# Tuning a nanobody against a VRR-NUC domain protein

The starting design is a 126-residue nanobody that sits across a strand, a helix and the adjoining loops of its target, a VRR-NUC domain-containing protein from a marine sediment metagenome.

Target sequence: MPKQGPEYRFRTRLCRRFDWAGYVAVKCAGSRPFDLIVMKGGYVAAVELKALGEDISPEQRSMQVRLAEQAGIDLILLRQYPRGRVLAVSLLEGDLSERGLQMLIEVLEGFLVDE

Starting nanobody: QVQLVESGGGLVQAGGSLRLSCAASGRTSSIENVGWFRQAPGKEREIVGAIWWRVGKTYYADSVRGRVTISRDYAQNTVYLQMNSLKPEDTAVYYCAATRPLIFGGDYEPSIFDYWGQGTQVTVSS

Here is the predicted structure of the unmutated complex.
């Protein structure tokens, strides 16, 4: 069996954090088209997860952007950063939605304290 | 793409106050975080504090907590650093920096920030 890697641990911790914050987090099979779909109270967002040293290929990014725009949902990249930090950025052009910003605060504020 | 210009530096007596400004121009709609850093001679650049541009949430380094305030003027695309009770150890070049990601977890390293101003000198005399 494959050993657990940094992305598996990062994904697992984030899924628990989404659940703690009251979000339904659906892991997409084979991480396609996204790593996660998260939902709460009528809000839906696509979430892509990158552990240390991982990047999104230009082709993957273009496909994911098209799908998120077609679905009318946020597309958010959560990037692991050293010492338990997380960088969060919208992959869509323009500002992250107000509801998406609210979600990021609900899920990620205090995340490192729980470690 | 984004240009940052600091102003307001100068010479001030210990115990005094100073307000620095950071004017942003260019494609500023993509920026979510603005930070103030400082670098004293012979030292590495260190965080002073940061502000989430749209929300106004602030972070302050422990070394300056209680003595500085970061604020923004949304209409003027400007971020301010108000410094009070200045000490000689506050002497440094102060830099404004900006980046697109939101940062969770507290530590604000220079490497996270994509855009930098030229810096403004603050000198605190005893």
């Amino acid at each position: 069996m494959p050993k657990q890697g940094p992305e598996y641990r990062f994904r697992t911790r984030l899924c628990r954090r989404f659940d703690w914050a009251g979000y339904v987090a659906v892991k997409c099979a084979g991480s396609r088209p996204f790593d996660l779909i998260v939902m709460k109270g009528g809000y839906v967002a696509a979430v892509e997860l990158k552990a240390l040293g991982e990047d999104i290929s230009p082709e993957q990014r273009s496909m994911q952007v098209r799908l998120a725009e077609q679905a009318g949902i946020d597309l958010i990249l959560l990037r692991q950063y050293p010492r338990g930090r997380v960088l969060a950025v919208s992959l869509l052009e323009g500002d992250l939605s107000e509801r998406g910003l609210q979600m990021l605060i609900e899920v990620l504020e205090g995340f490192l304290v729980d470690e | 793409q984004v240009q940052l210009v600091e102003s307001g530096g100068g010479l001030v007596q210990a115990g005094g106050s100073l307000r620095l400004s950071c004017a942003a121009s260019g494609r500023t709609s993509s920026i979510e975080n603005v930070g103030w850093f400082r670098q004293a001679p012979g030292k590495e650049r260190e965080i002073v504090g940061a502000i989430w541009w749209r929300v106004g949430k602030t972070y302050y380094a422990d070394s300056v907590r209680g003595r500085v305030t970061i604020s923004r003027d949304y209409a003027q695309n400007t971020v301010y650093l108000q410094m009070n009770s200045l000490k000689p150890e506050d002497t440094a070049v102060y830099y404004c920096a900006a980046t697109r990601p939101l940062i969770f977890g507290g530590d604000y390293e220079p490497s996270i920030f994509d855009y930098w101003g030229q810096g403004t000198q603050v000198t605190v005399s005893s």

Numbering runs sequentially along each chain, with no antibody scheme, and residues are the nanobody's unless marked as the target's.

CDR3 lies along the strand, where Leu102 and Phe104 form backbone hydrogen bonds with target Ala88 and Val86. Further along the loop, Asp107 and Glu109 meet a positive patch made by target Arg83 and Arg85. CDR2 covers the helix around target Leu101 and Ile105.

All structures and binding changes here come from predictions of each variant's interface, not from measurements. Each mutant is built on, and compared with, the best design so far, called the baseline.

## Charged contacts and the strand pairing

Binding after mutating Arg54 to Phe and Glu109 to Ile is predicted to be much weaker. In the baseline, Arg54 in CDR2 hydrogen bonds to the backbone of target Leu96 and rests against target Leu101, while Glu109 forms salt bridges with target Arg83 and Arg85. Hydrophobic replacements cannot supply those polar bonds, which may explain the loss, though the mutant has no reliable pose to inspect.

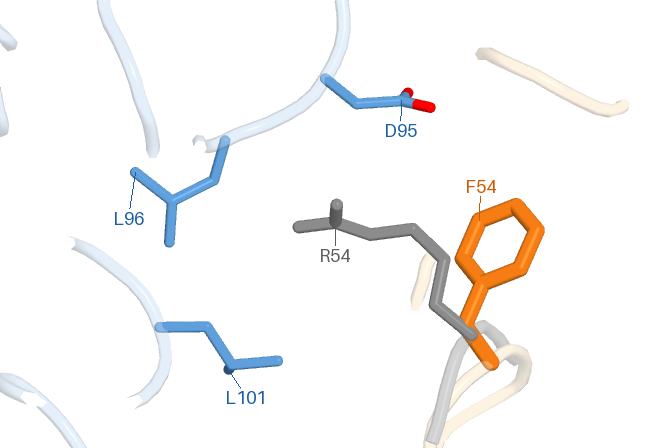
Arg54 to Phe near target Asp95, Leu96 and Leu101, with the old side chain gray, the new one orange and target residues blue. Each close-up shows one of several predicted models, with close polar atoms joined by dashes; a bond that most other predictions lack is treated as absent in the text.

Predicted affinity with Leu102 to Ile and Phe104 to Ala is reduced. Both backbone bonds to the strand survive, but where Phe104 touches target Ala88, Leu104 and Leu108, alanine reaches only the last. Lost hydrophobic packing probably outweighs the contacts gained elsewhere, by Val55 with target Ile105 and by Glu109 with target Tyr81. The starting design remains the baseline.

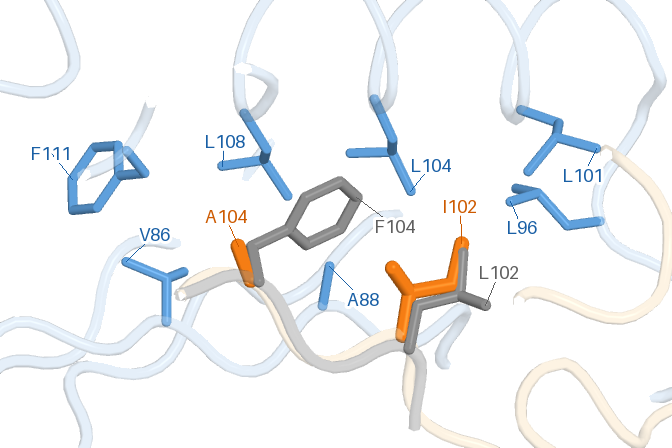
Leu102 to Ile and Phe104 to Ala among target Val86, Ala88, Leu101, Leu104 and Leu108.

## CDR1 and the target loop

With Ser30 to Pro in CDR1 and Trp52 to Phe in CDR2, the modelled interaction gains strength. Ser30 has no lasting contact, whereas proline settles against target Gly94 and may also stiffen CDR1. The smaller ring at 52 only grazes target Ile105, which Phe104 now contacts. Leu102 and Lys57 add packing too, while Ser111 loses a hydrogen bond to target Tyr81. Either mutation could be responsible, and both enter the baseline.

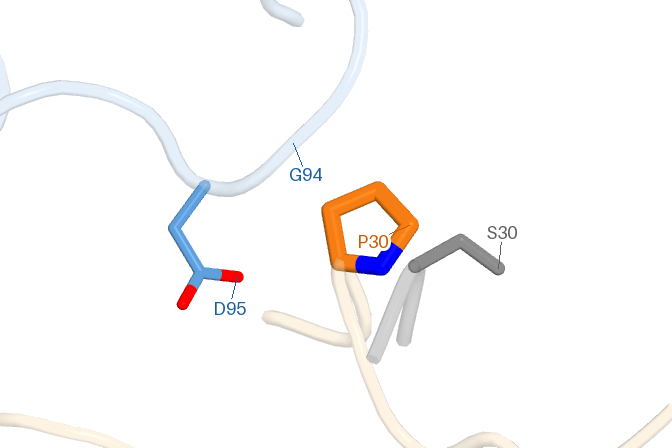
Ser30 to Pro beside target Gly94 and Asp95.

With Ser29 to Pro and Pro30 to Val in place, the target is predicted to be engaged about as well as before. Proline lacks the hydroxyl of Ser29, and the baseline's hydrogen bond to target Asp95 disappears. In exchange, Val30 touches target Gly94 and Asp95, and Arg100 bonds to that glycine's backbone. The changes may simply cancel, and the baseline stays as it is.

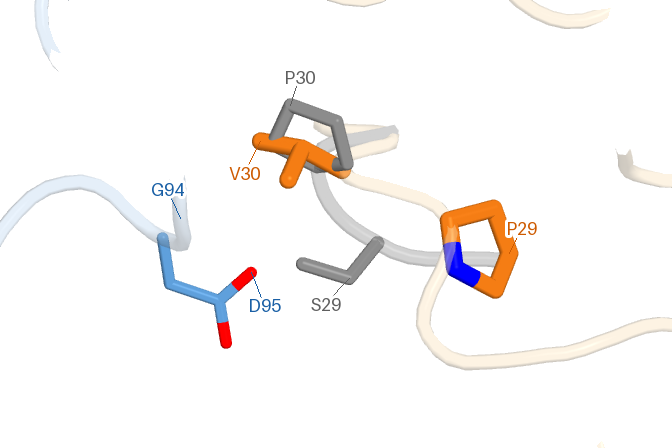
Ser29 to Pro and Pro30 to Val beside target Gly94 and Asp95.

## CDR3 along the strand and helix

Changing Ile103 to Ser and Phe104 to Met is expected to be very detrimental to binding. The baseline sets Ile103 against target Leu87, and Phe104 against Leu104, Ile105 and Leu108 of the target helix. The mutant cannot be placed with confidence, but a small polar serine and a flexible methionine plausibly cover these greasy surfaces poorly.

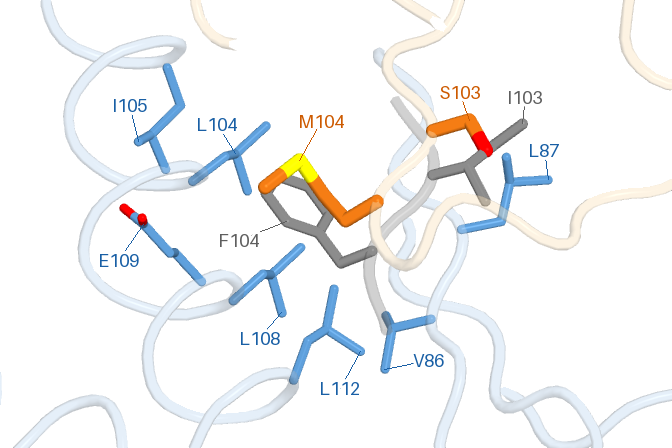
Ile103 to Ser and Phe104 to Met with target Val86, Leu87, Leu104, Ile105 and Leu108.

For the mutant combining Gly105 to Asp and Ile112 to Lys, computed binding is far weaker than the baseline's. Gly105 skims target Arg83, Gly84, Arg85 and Phe111, while Ile112 leans on target Tyr81 and Leu87. Both mutations introduce charge, one where there may be little room and the other at a hydrophobic contact. With no dependable pose, the cause stays uncertain.

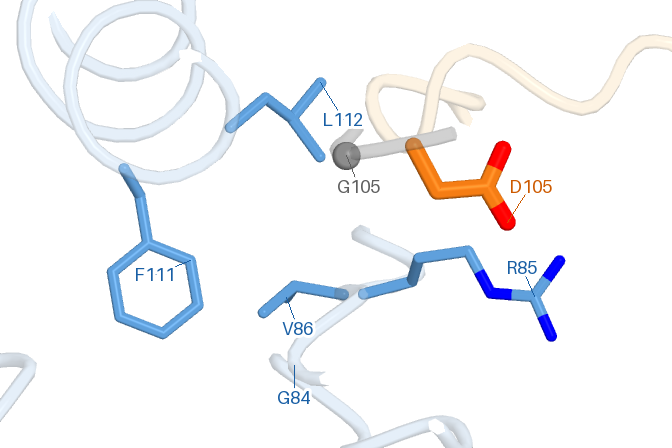
Gly105 to Asp near target Gly84, Arg85, Val86 and Phe111.

Binding after Arg54 to Lys and Phe104 to Ile is predicted to be much weaker, and again no clear pose emerges. Lysine keeps the charge but lacks arginine's branched hydrogen bonding group, which may suit the backbone of target Leu96. Isoleucine stays hydrophobic but lacks the ring's reach toward the helix. Keeping the chemical class is apparently not enough at one or both positions.

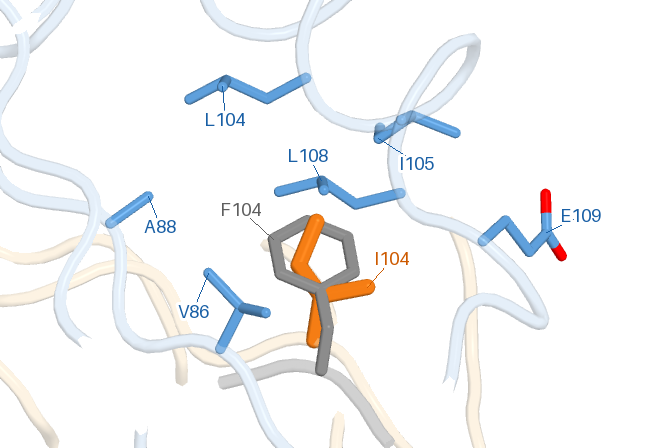
Phe104 to Ile among target Val86, Ala88, Leu104, Ile105 and Leu108.

Modelled affinity with Gly105 to Asp and Glu109 to Asp is lower. Asp105 lies against target Arg85, but the shortened acid at 109 loses its salt bridges to target Arg83 and Arg85, suggesting that reach matters as well as charge. Since Asp105 allows a pose here, Lys112 may have contributed to the earlier, larger loss. None of these four mutants is kept.

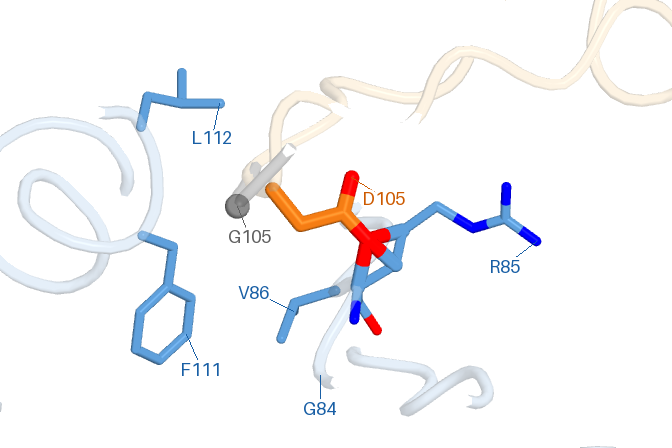
Gly105 to Asp with target Gly84, Arg85, Val86, Phe111 and Leu112.

The interaction made with Pro101 to Tyr and Ile103 to Leu is predicted to gain strength. Pro101 only brushes the strand, whereas tyrosine lies against target Leu87 and Val89. Leu103 keeps the contact with target Leu87 and extends to target Tyr81 and Arg85. Glu109 and Ser111 gain hydrogen bonds to target Tyr81, although Leu102 loses its helix packing. Fuller coverage of the strand's side chains is a likely benefit, and both mutations are carried forward.

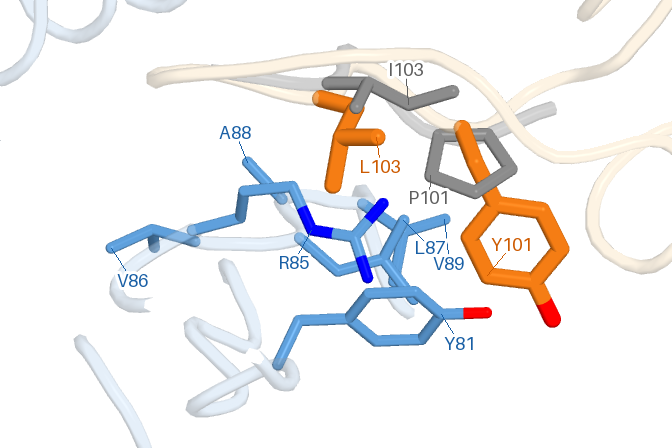
Pro101 to Tyr and Ile103 to Leu along target Tyr81, Arg85, Leu87 and Val89.

## The flanks of the interface

With Asn33 to Thr and Ser111 to Phe in place, the target is expected to be engaged better. Position 33 in CDR1 makes no consistent contact before or after. Position 111 in CDR3 trades its hydrogen bond with target Tyr81 for packing between two aromatic side chains. Leu103 and Ile112 give up that tyrosine, while Val55 and Leu102 gain helix contacts. The new ring is the more visible explanation, but Thr33 could help indirectly. Both join the baseline.

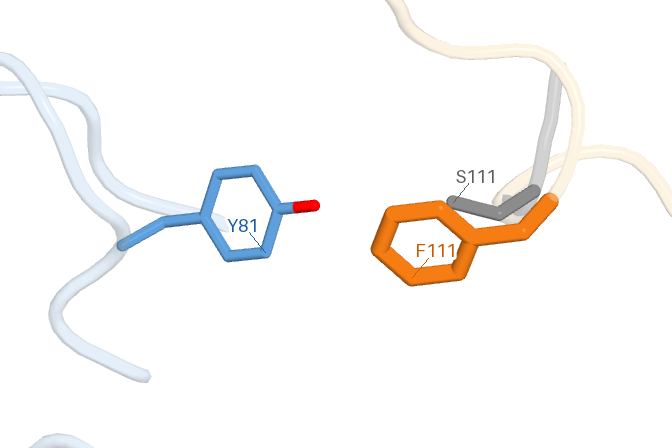
Ser111 to Phe beside target Tyr81.

Mutating Ser29 to Thr and Ile112 to Ala is predicted to harm binding. Threonine retains a hydroxyl yet loses the hydrogen bond to target Asp95, and alanine seems too short to replace Ile112 against target Leu87. Contacts from Leu103 to target Arg85 and from Glu109 to target Tyr81 also vanish. The pair is dropped.

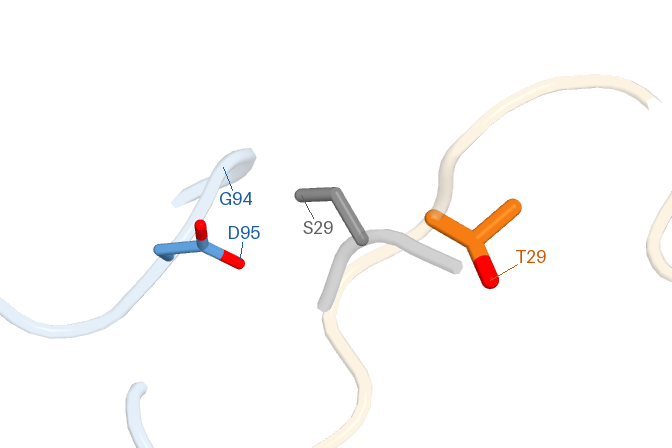
Ser29 to Thr near target Gly94 and Asp95.

## The hydrophobic center and its neighboring loop

For the mutant carrying Ser29 to Asp and Phe104 to Met, modelled binding is far weaker. Asp29 loses contact with target Asp95, perhaps because the two acids repel. Met104 preserves the backbone bond to target Val86 but rests on target Leu108 and Leu112, leaving target Leu104 and Ile105. Val55 also comes off that isoleucine, so both the loop and the helix lose contacts.

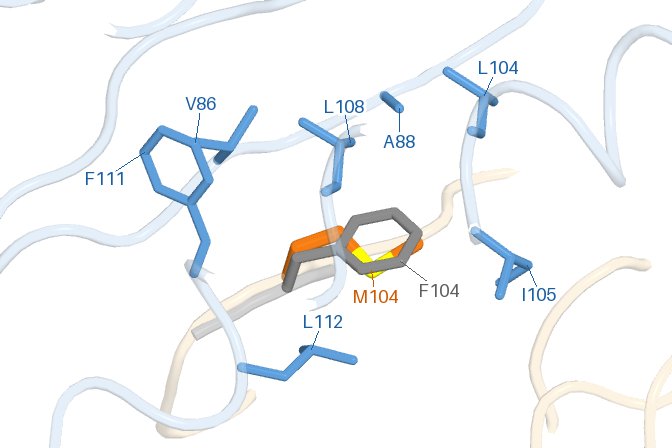
Phe104 to Met among target Val86, Leu104, Ile105, Leu108 and Leu112.

Binding after Tyr101 to Pro and Leu102 to Ile is computed to be much weaker. The restored proline still touches target Leu87 and Val89. Ile102 keeps the backbone bond to target Ala88 but loses target Leu101, and Glu109 no longer bonds to target Tyr81. Isoleucine's branching near the backbone may fit poorly, though these modest changes do not fully explain so large a drop.

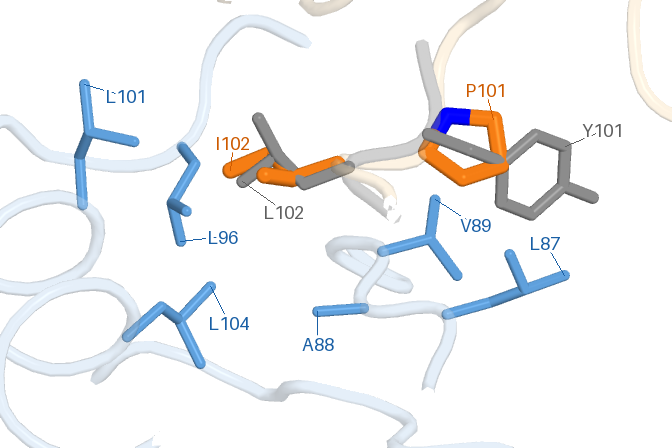
Tyr101 to Pro and Leu102 to Ile with target Leu87, Ala88, Val89 and Leu101.

Predicted affinity with Ser29 to Thr and Arg54 to Asn falls sharply. Thr29 does not hold on to target Asp95, while the short asparagine loses the backbone bond to target Leu96 and scarcely reaches target Leu101. Glu32 picks up a bond to the same backbone, apparently too little to make up for both losses.

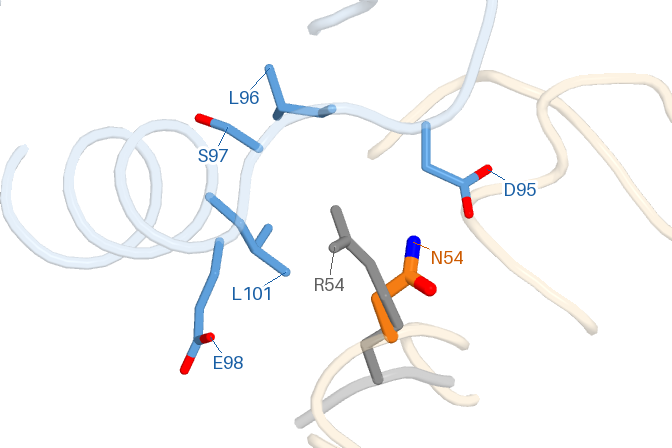
Arg54 to Asn near target Asp95, Leu96, Glu98 and Leu101.

With Arg54 to Tyr and Phe104 to Val, the modelled interaction loses a great deal of strength. No trustworthy pose is available. Tyrosine may fail to reproduce arginine's bond to target Leu96, and valine is probably too small to span target Leu104, Ile105 and Leu108. Like the three mutants before it, this one leaves the baseline unchanged.

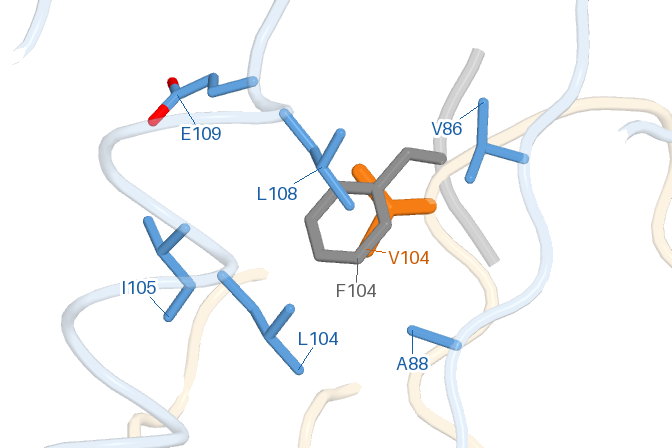
Phe104 to Val, laid onto the earlier design's pose, with target Val86, Leu104, Ile105 and Leu108.

## The whole interface

The best design carries Ser30 to Pro, Asn33 to Thr, Trp52 to Phe, Pro101 to Tyr, Ile103 to Leu and Ser111 to Phe. It is predicted to bind far better than the starting nanobody, with a confidently modelled interface.

Final nanobody: QVQLVESGGGLVQAGGSLRLSCAASGRTSPIETVGWFRQAPGKEREIVGAIFWRVGKTYYADSVRGRVTISRDYAQNTVYLQMNSLKPEDTAVYYCAATRYLLFGGDYEPFIFDYWGQGTQVTVSS

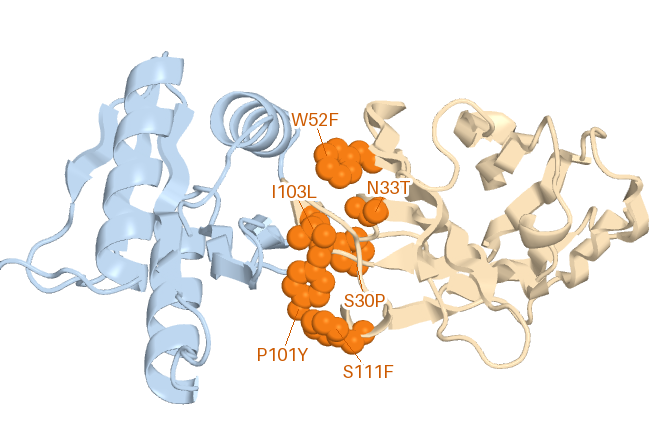
The final complex, with the target pale blue, the nanobody pale orange and side chains that differ from the start shown as orange spheres.

Because the mutations come in pairs, preferences at single positions are inferences. The predictions favor a CDR3 that pairs with the target strand through the backbone at 102 and 104 and covers the surrounding surface with large, mostly hydrophobic side chains. Leu102 and Phe104 face the helix, Tyr101, Leu103 and Ile112 gather around target Leu87, and Phe111 meets target Tyr81. Phe52 and Val55 extend the helix coverage, and Pro30 rests on the target loop.

Around that center, the predictions favor polar groups with enough reach and a matching shape: Ser29 for target Asp95, Arg54 and Arg100 for the target backbone, Lys57 for target Glu109, and the nanobody's own Glu109 for target Arg85. They argue against replacing Arg54, swapping the Phe104 ring for a nonaromatic side chain, putting isoleucine at 102 or aspartate at 105, shortening or removing the acid at 109, and making position 112 small or charged.